# Editing a minibinder against an Apea-like HEPN domain

An aspartate sits on one helix of our target, about a turn away from a phenylalanine, so that negative charge and an oily ring share a small stretch of surface. The target is an Apea-like HEPN domain-containing protein from Kordiimonas lacus, possibly just one domain of it.

Target sequence: MDTVPHIEELENSEYFFRLFCRFEFAIKKSGVLLIDPDRALRRAEIDWVEFSRNLPEQFFGQVAEMGVCPTILSEPPKRQVVDQNRKLIWQDVQRPQNTQMLFECLRNIRNNLFHGGKSGDPTNKPRNETLIAEGIRLIEFTLDVQDELRLHFNGGD

The starting binder is a helical miniprotein of 68 residues: SEEEKLERFARSREELFDERMAKGDLSSARSTARVLRSIVRAAGPAGEEYEDLVESLFREVDEAEAAQ

Predicted starting complex, target first:
């Protein structure tokens, strides 16, 4: 009989994954994309700097004031990096000070959960579920703020 | 206080919801209700006071969507 290690179930992780994917779809449809002026074509990638700049000036202050994602703001997710000896290291991340840094934190949550960063250690479950819930709230708040983005998210053109 | 912040947030969201409903923008109104629901759920016991409000907003937009 094949035995698979216990895979920790994180509340709302599947919804967060699908929500994030649809969120990125909406951003791409809005045309917020990196281009290379020296090439006819490049791989489609979101320009997160431009995306962050396009949000209202007061966006970050509203997120902070309204309690959307307090853990992300005070204890942001770490970033997994590799050193010159090919050792994986969890790097501390500066508390986000602006919209751009905030969305870097959001992407780190997604990457840490879905790109092989988390070991599944049960002692991390409450924190991971908190970060998931806050990531969901941040995406939902962003969609509420940006009518054109929400239109693409919902499939309207 | 945290309770005062929640109260202000809920009133702000309800006002925005009503504005969007008045314009017939049901998709945006539902988005606003969804945001309020998320924050109310995150507030734990303090959010229980707002559960009826959240339910009423979803009922309103559900009924308006069904009437289209």

Every structure and binding outcome here is a computed prediction, and none has been measured. Each design edits the best binder so far, called the parent, and is compared with it. At the outset, the model cannot place the binder on the target with any certainty.

## Design 1: Positions 9 and 28

Per the model, F to L at position 9 with S to K at position 28 probably lowers affinity for the target. The edits trade a ring for a smaller branched side chain on the binder's first helix and add positive charge to its second. Neither version docks reliably, so contacts cannot explain the decline. The starting binder remains the parent.

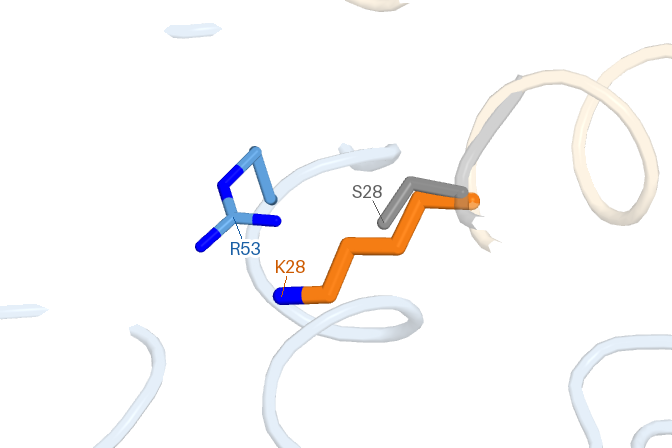
S to K at position 28 near the target's R53, with the old binder overlaid on the new pose, the old side chain gray, the new one orange and target residues blue. These views use one predicted model apiece and draw its polar contacts as dashes; a bond that most other predictions lack is treated as absent in the text.

## Design 2: Position 39

Binding is evaluated for I to H at position 39, which is predicted to make about no difference. A polar ring replaces a hydrocarbon on the second helix, but the binder's placement is uncertain with either, so we learn little about this position. The edit is not kept.

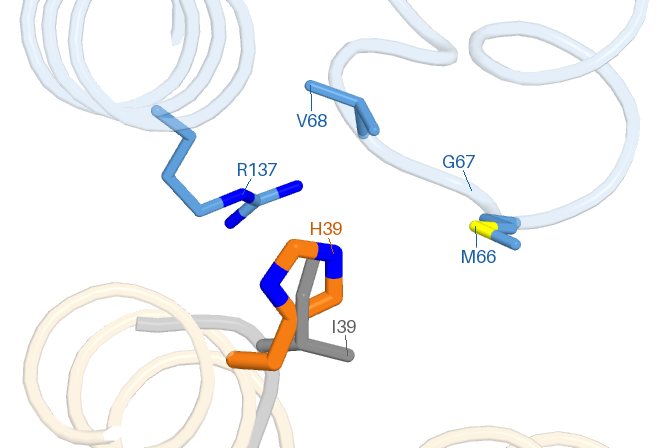
I to H at position 39, with the target's M66, G67, V68 and R137.

## Design 3: Positions 12 and 31

Under S to E at position 12 and S to T at position 31, the predicted affinity moves upward. The binder now has a credible pose, with T31 on its second helix resting against the target's D144. E12, on the first helix, makes no consistent contact. Threonine's extra methyl may improve the fit, though the two edits cannot be separated. This design becomes the parent.

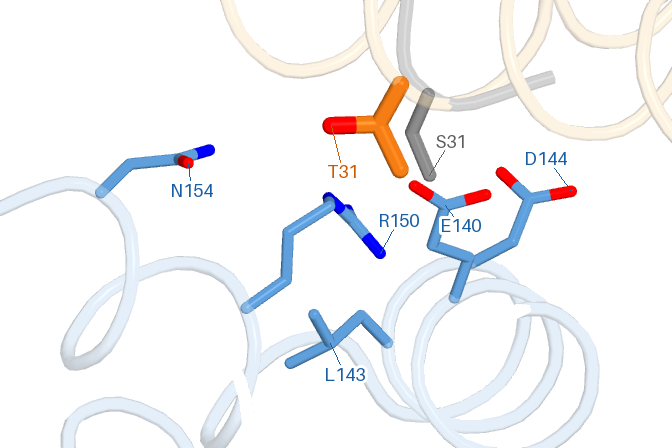
S to T at position 31, with the target's E140, L143, D144, R150 and N154.

## Design 4: Position 5

Per the model, K to L at position 5 probably weakens binding. The binder's K5, early in the first helix, lies against the target's E65, whereas leucine meets M66 instead. Leucine and methionine are a reasonable pairing, but a long, positive side chain beside the glutamate seems to be worth more. K5 stays.

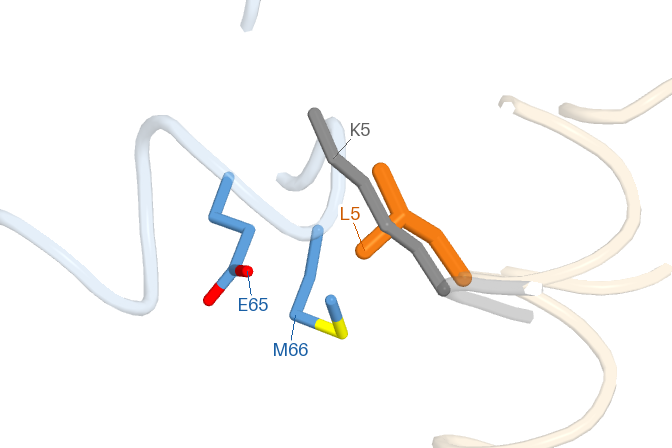
K to L at position 5, with the target's E65 and M66.

## Design 5: Positions 13 and 31

Binding is evaluated for R to M at position 13 plus T to Y at position 31, which together are predicted to hurt it badly. In the parent, R13 forms a salt bridge with the target's D144, and T31 touches that same aspartate. The variant has no dependable pose. Methionine cannot supply the charge and tyrosine may be too bulky, so either could be responsible. Both are dropped.

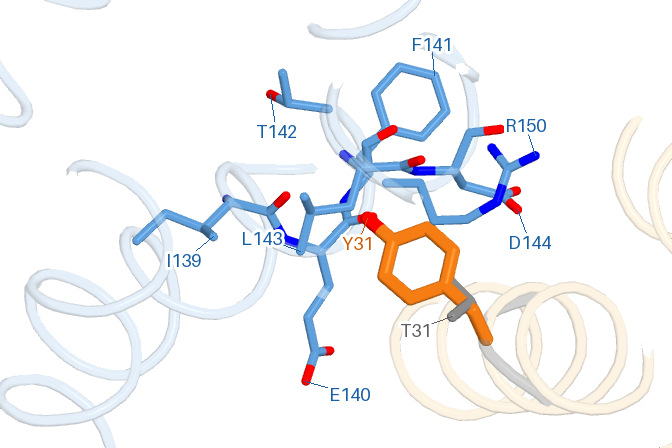
T to Y at position 31, overlaid on the parent's pose, with target residues including E140, L143, D144 and R150.

## Design 6: Positions 31, 32 and 39

Under T to E at position 31, T to D at position 32 and I to L at position 39, predicted affinity falls steeply. The parent's T31 rests on the target's D144, T32 hydrogen bonds to it, and I39 nestles against M66 and V68. The model can no longer place the variant. Putting new carboxylates beside an aspartate plausibly causes repulsion, although the leucine may contribute too. The parent stands.

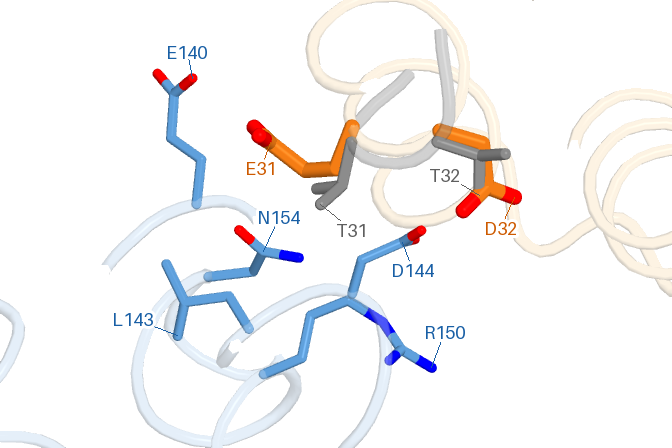
T to E at position 31 and T to D at position 32, overlaid on the parent's pose, near the target's E140, D144 and R150.

## Design 7: Position 39

Per the model, I to V at position 39 probably reduces affinity. Valine is just one carbon smaller, yet the pose becomes uncertain. The likely reading is that isoleucine's extra reach helps cover the hydrophobic patch at the target's M66 and V68. I39 is retained.

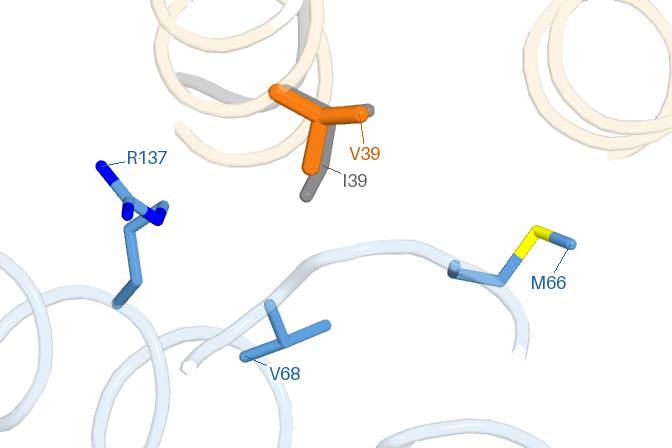
I to V at position 39, with the target's M66, V68 and R137.

## Design 8: Positions 6, 9 and 16

Binding is evaluated for L to V at position 6, F to M at position 9 and L to F at position 16, and the prediction is far weaker. Along the parent's first helix, L6 grazes the target's M66, F9 presses against M66 and F141, and L16 brushes D144. The variant finds no settled placement. Losing the F9 ring is a natural suspect, since it has the most substantial contact, but nothing isolates it. None of the edits is kept.

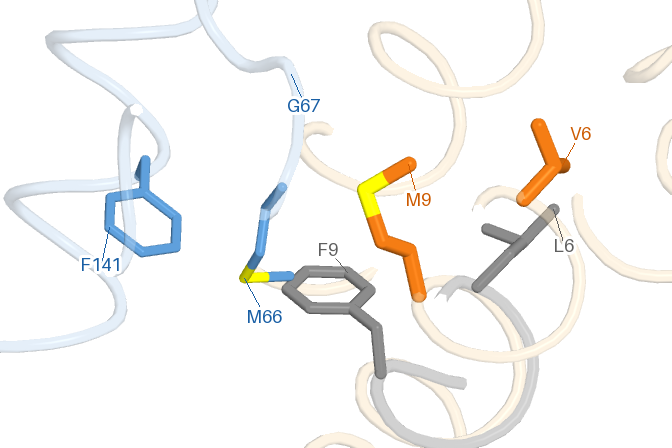
F to M at position 9 and L to V at position 6, with the target's M66, G67 and F141.

## Design 9: Positions 27, 35 and 45

Under S to D at position 27, V to N at position 35 and P to E at position 45, predicted affinity rises sharply. On the second helix, V35 touches the target's E140, F141 and D144. Asparagine gives up E140, keeps the others and adds a hydrogen bond to D144, a good partner for its amide.

The binder's D27 lies against the target's N154 just as serine does, and position 45, on the third helix, has no regular contact either way. The binder's A42 also now meets the target's R137. The new hydrogen bond is an attractive explanation, but the gain belongs to the edits as a set. This is the new parent.

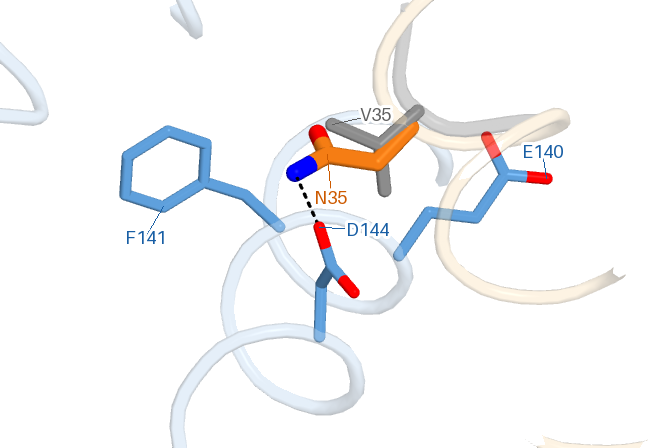
V to N at position 35, with the target's E140, F141 and D144.

## Design 10: Positions 6, 13 and 16

Per the model, L to Y at position 6, R to Q at position 13 and L to F at position 16 probably cut affinity severely. The parent's leucines only skim the target's M66 and D144, while R13 makes its salt bridge to D144. The variant has no trustworthy pose. Neutral glutamine cannot replace that charge pairing, and the larger rings may also crowd the interface. The parent is unchanged.

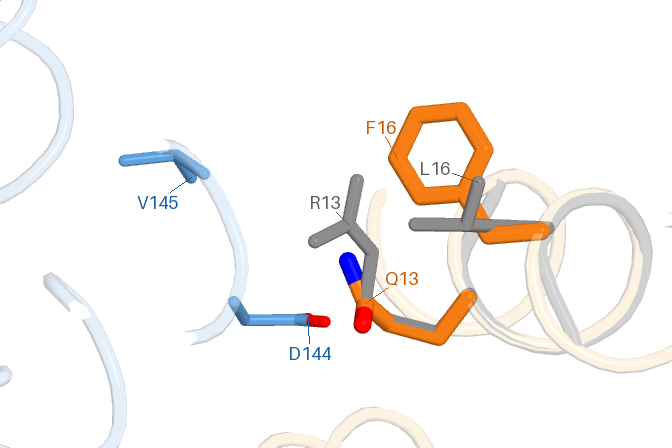
R to Q at position 13 and L to F at position 16, overlaid on the parent's pose, with the target's D144 and V145.

## Design 11: Positions 5 and 34

Binding is evaluated for K to Y at position 5 with R to K at position 34, a pair predicted to do substantial harm. The parent's K5 sits against the target's E65, and R34 only just reaches E140. With the edits, docking becomes unreliable. Removing the charge beside E65 echoes design 4, though shortening the side chain at 34 could matter as well. Neither edit carries forward.

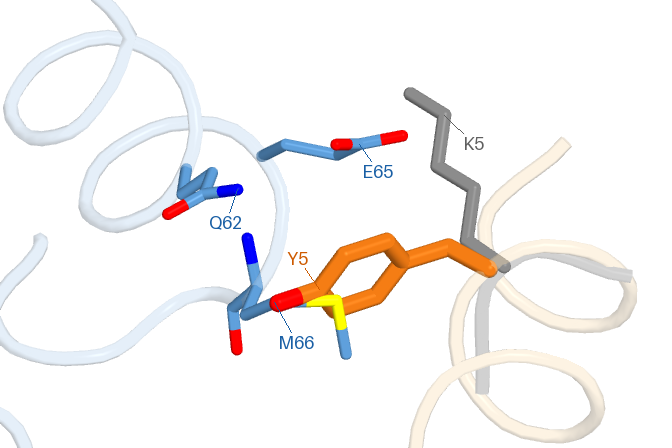
K to Y at position 5, overlaid on the parent's pose, with the target's Q62, E65 and M66.

## Design 12: Positions 9 and 20

Under F to M at position 9 and R to K at position 20, predicted affinity drops a long way. The parent's R20, on the first helix, forms salt bridges with the target's D144 and D147 and hydrogen bonds to the D144 backbone, despite the like charge of the target's R150 nearby. Lysine lacks arginine's broad fan of hydrogen bond donors, which may be why the pose is no longer secure. However, the F9 ring against M66 and F141 is gone too. Both edits are discarded.

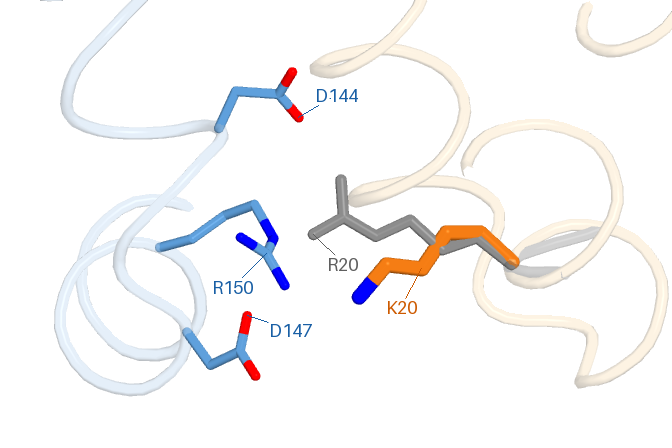
R to K at position 20, overlaid on the parent's pose, with the target's D144, D147 and R150.

## Design 13: Positions 5 and 13

Per the model, K to F at position 5 with R to K at position 13 probably costs a great deal of affinity. Both original side chains face target acids, E65 and D144 respectively, and the variant cannot be placed with confidence. Lysine at 13 keeps the charge but may lack the reach for the salt bridge. Because K5 changes too, that remains a guess. The parent stays.

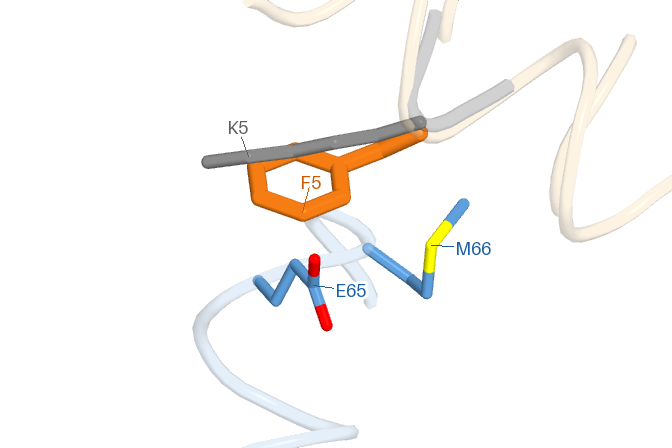
K to F at position 5, overlaid on the parent's pose, with the target's E65 and M66.

## Design 14: Positions 20 and 32

Binding is evaluated for R to K at position 20 and T to N at position 32, and is predicted to suffer heavily. In the parent, both residues hydrogen bond to the target's D144. The replacements are also donors, yet no clear pose emerges. This suggests that geometry around the aspartate matters as well as chemical class. Neither edit is adopted.

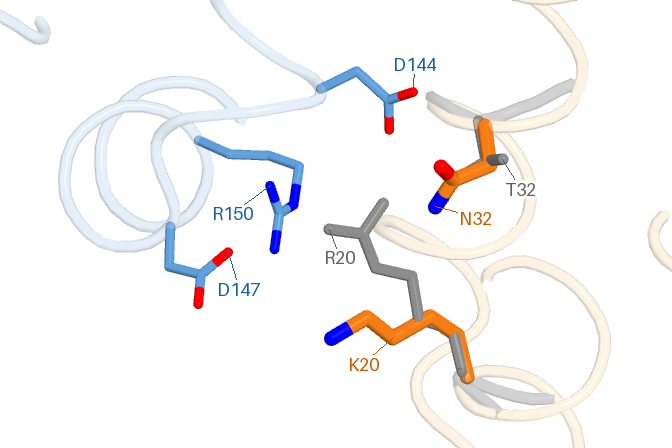
R to K at position 20 and T to N at position 32, overlaid on the parent's pose, with the target's D144, D147 and R150.

## Design 15: Position 51

Under E to R at position 51, the predicted affinity improves. Neither side chain, out on the third helix, holds a contact with the target, although the binder's I39 now touches the target's R137. The contacts offer no direct explanation. A less negative binder might suit this acidic site, or the helices might settle differently. This design takes over as the parent.

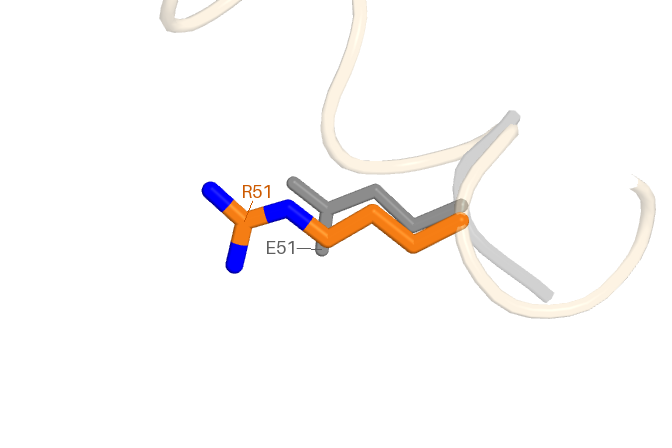
E to R at position 51, with no target residue close enough to be drawn.

## Design 16: Positions 5, 9 and 16

Per the model, K to P at position 5, F to I at position 9 and L to M at position 16 probably weaken binding greatly. The parent uses these positions to meet the target's E65, the M66 and F141 pair and, faintly, D144. The variant's placement is unresolved. Proline removes a charge and can distort the helix, while isoleucine lacks the flat ring, so there are several possible causes. All are rejected.

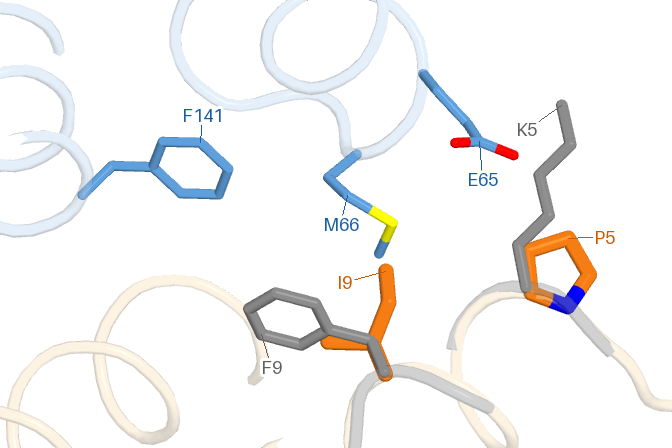
F to I at position 9 and K to P at position 5, overlaid on the parent's pose, with the target's E65, M66 and F141.

## Design 17: Position 38

Binding is evaluated for S to Y at position 38, which is predicted to hurt it. Serine, on the second helix, touches the target's R137. Tyrosine spreads across I136, R137 and E140, and the binder's R34 gains a salt bridge to E140.

Elsewhere, though, the binder's T31 loses its hydrogen bond to the target's N154, and I39 parts from R137. The large ring may shift the whole helix, buying local contact at the expense of the overall fit. S38 stays.

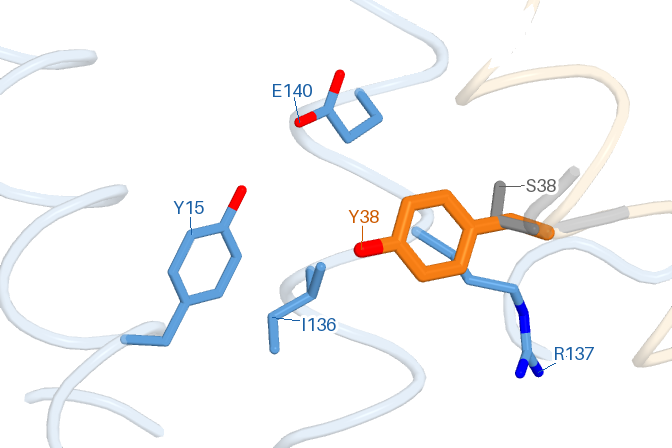
S to Y at position 38, with the target's Y15, I136, R137 and E140.

## Design 18: Position 13

Under R to L at position 13, predicted affinity plunges. Leucine cannot form arginine's salt bridge with the target's D144, and the model loses track of where the binder sits. This edit comes alone, so it shows the importance of R13 directly, consistent with the earlier designs carrying M, Q or K here. R13 is kept.

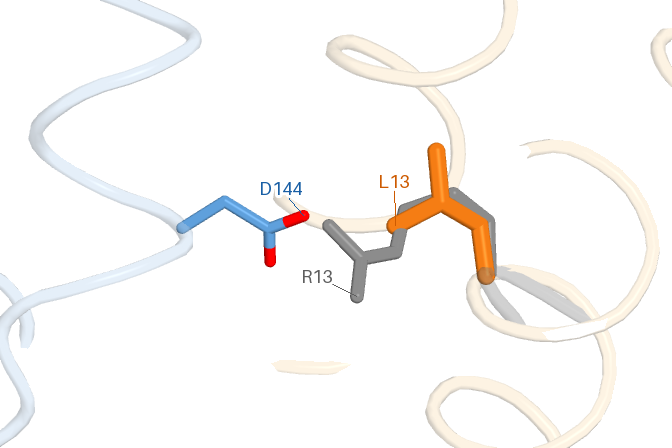
R to L at position 13, overlaid on the parent's pose, with the target's D144.

## Design 19: Position 8

Per the model, R to E at position 8 probably lowers affinity dramatically. The parent's R8, on the first helix, forms a salt bridge with the target's E65. Glutamate makes no lasting contact, as one would expect between like charges. The binder's S38 picks up a hydrogen bond to the target's E140, but I39 loses touch with R137, and the exchange apparently cannot make up for the salt bridge. R8 remains.

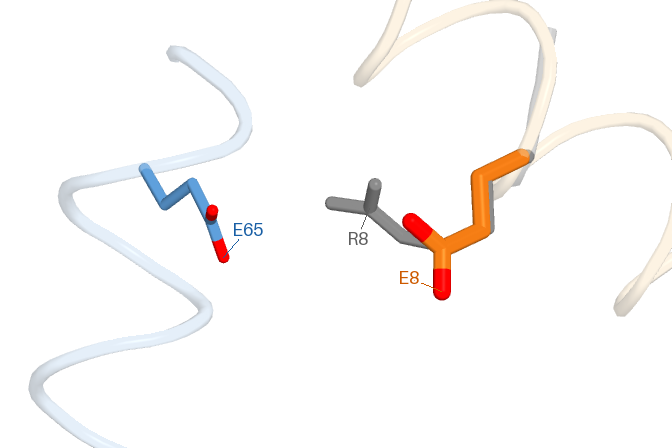
R to E at position 8, with the target's E65.

## The best design

Design 15 is the best overall, with a confidently modelled interface and predicted binding far better than at the start. It carries S to E at position 12, S to D at position 27, S to T at position 31, V to N at position 35, P to E at position 45 and E to R at position 51.

Its sequence: SEEEKLERFAREREELFDERMAKGDLDSARTTARNLRSIVRAAGEAGEEYRDLVESLFREVDEAEAAQ

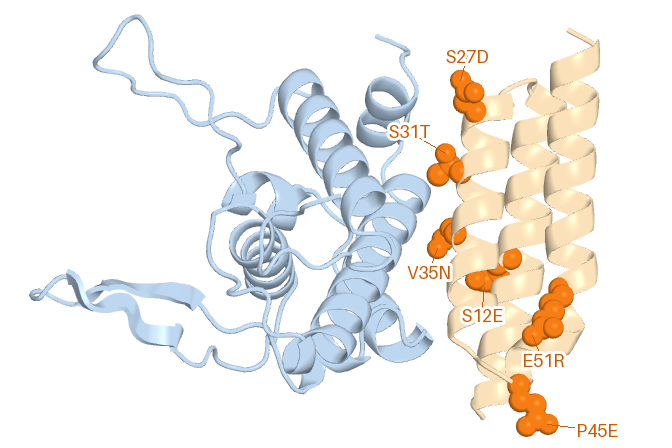
The final complex, with the target pale blue, the binder pale orange and side chains that differ from the start as orange spheres.

## What this target wants

The predictions favor surrounding the target's D144 with positive charge and hydrogen bond donors. The binder's R13 and R20 supply the charge, with R20 also reaching D147, while the compact, neutral T32 and N35 supply hydrogen bonds. Beside them, T31 fits among the target's L143, D144 and R150 and bonds to N154, and S28 bonds to R150. R13 has the firmest support, because it is the only one of these changed alone.

At the target's E65, the predictions favor positive side chains, namely the binder's R8 and K5. The neighboring hydrophobic surface appears to suit an aromatic F9 against M66 and F141, and an isoleucine at 39 against V68 and R137. A small serine at 38 fares better than tyrosine, and arginine at 51 beats glutamate without directly contacting the target.

The changes to avoid are removing or reversing the positive charges that face the target's acids, trimming I39 and adding bulk at 38. Acids at 31 and 32, lysine in place of the interface arginines and non-aromatic residues at 9 also look unfavorable, though those predictions all come from combined edits.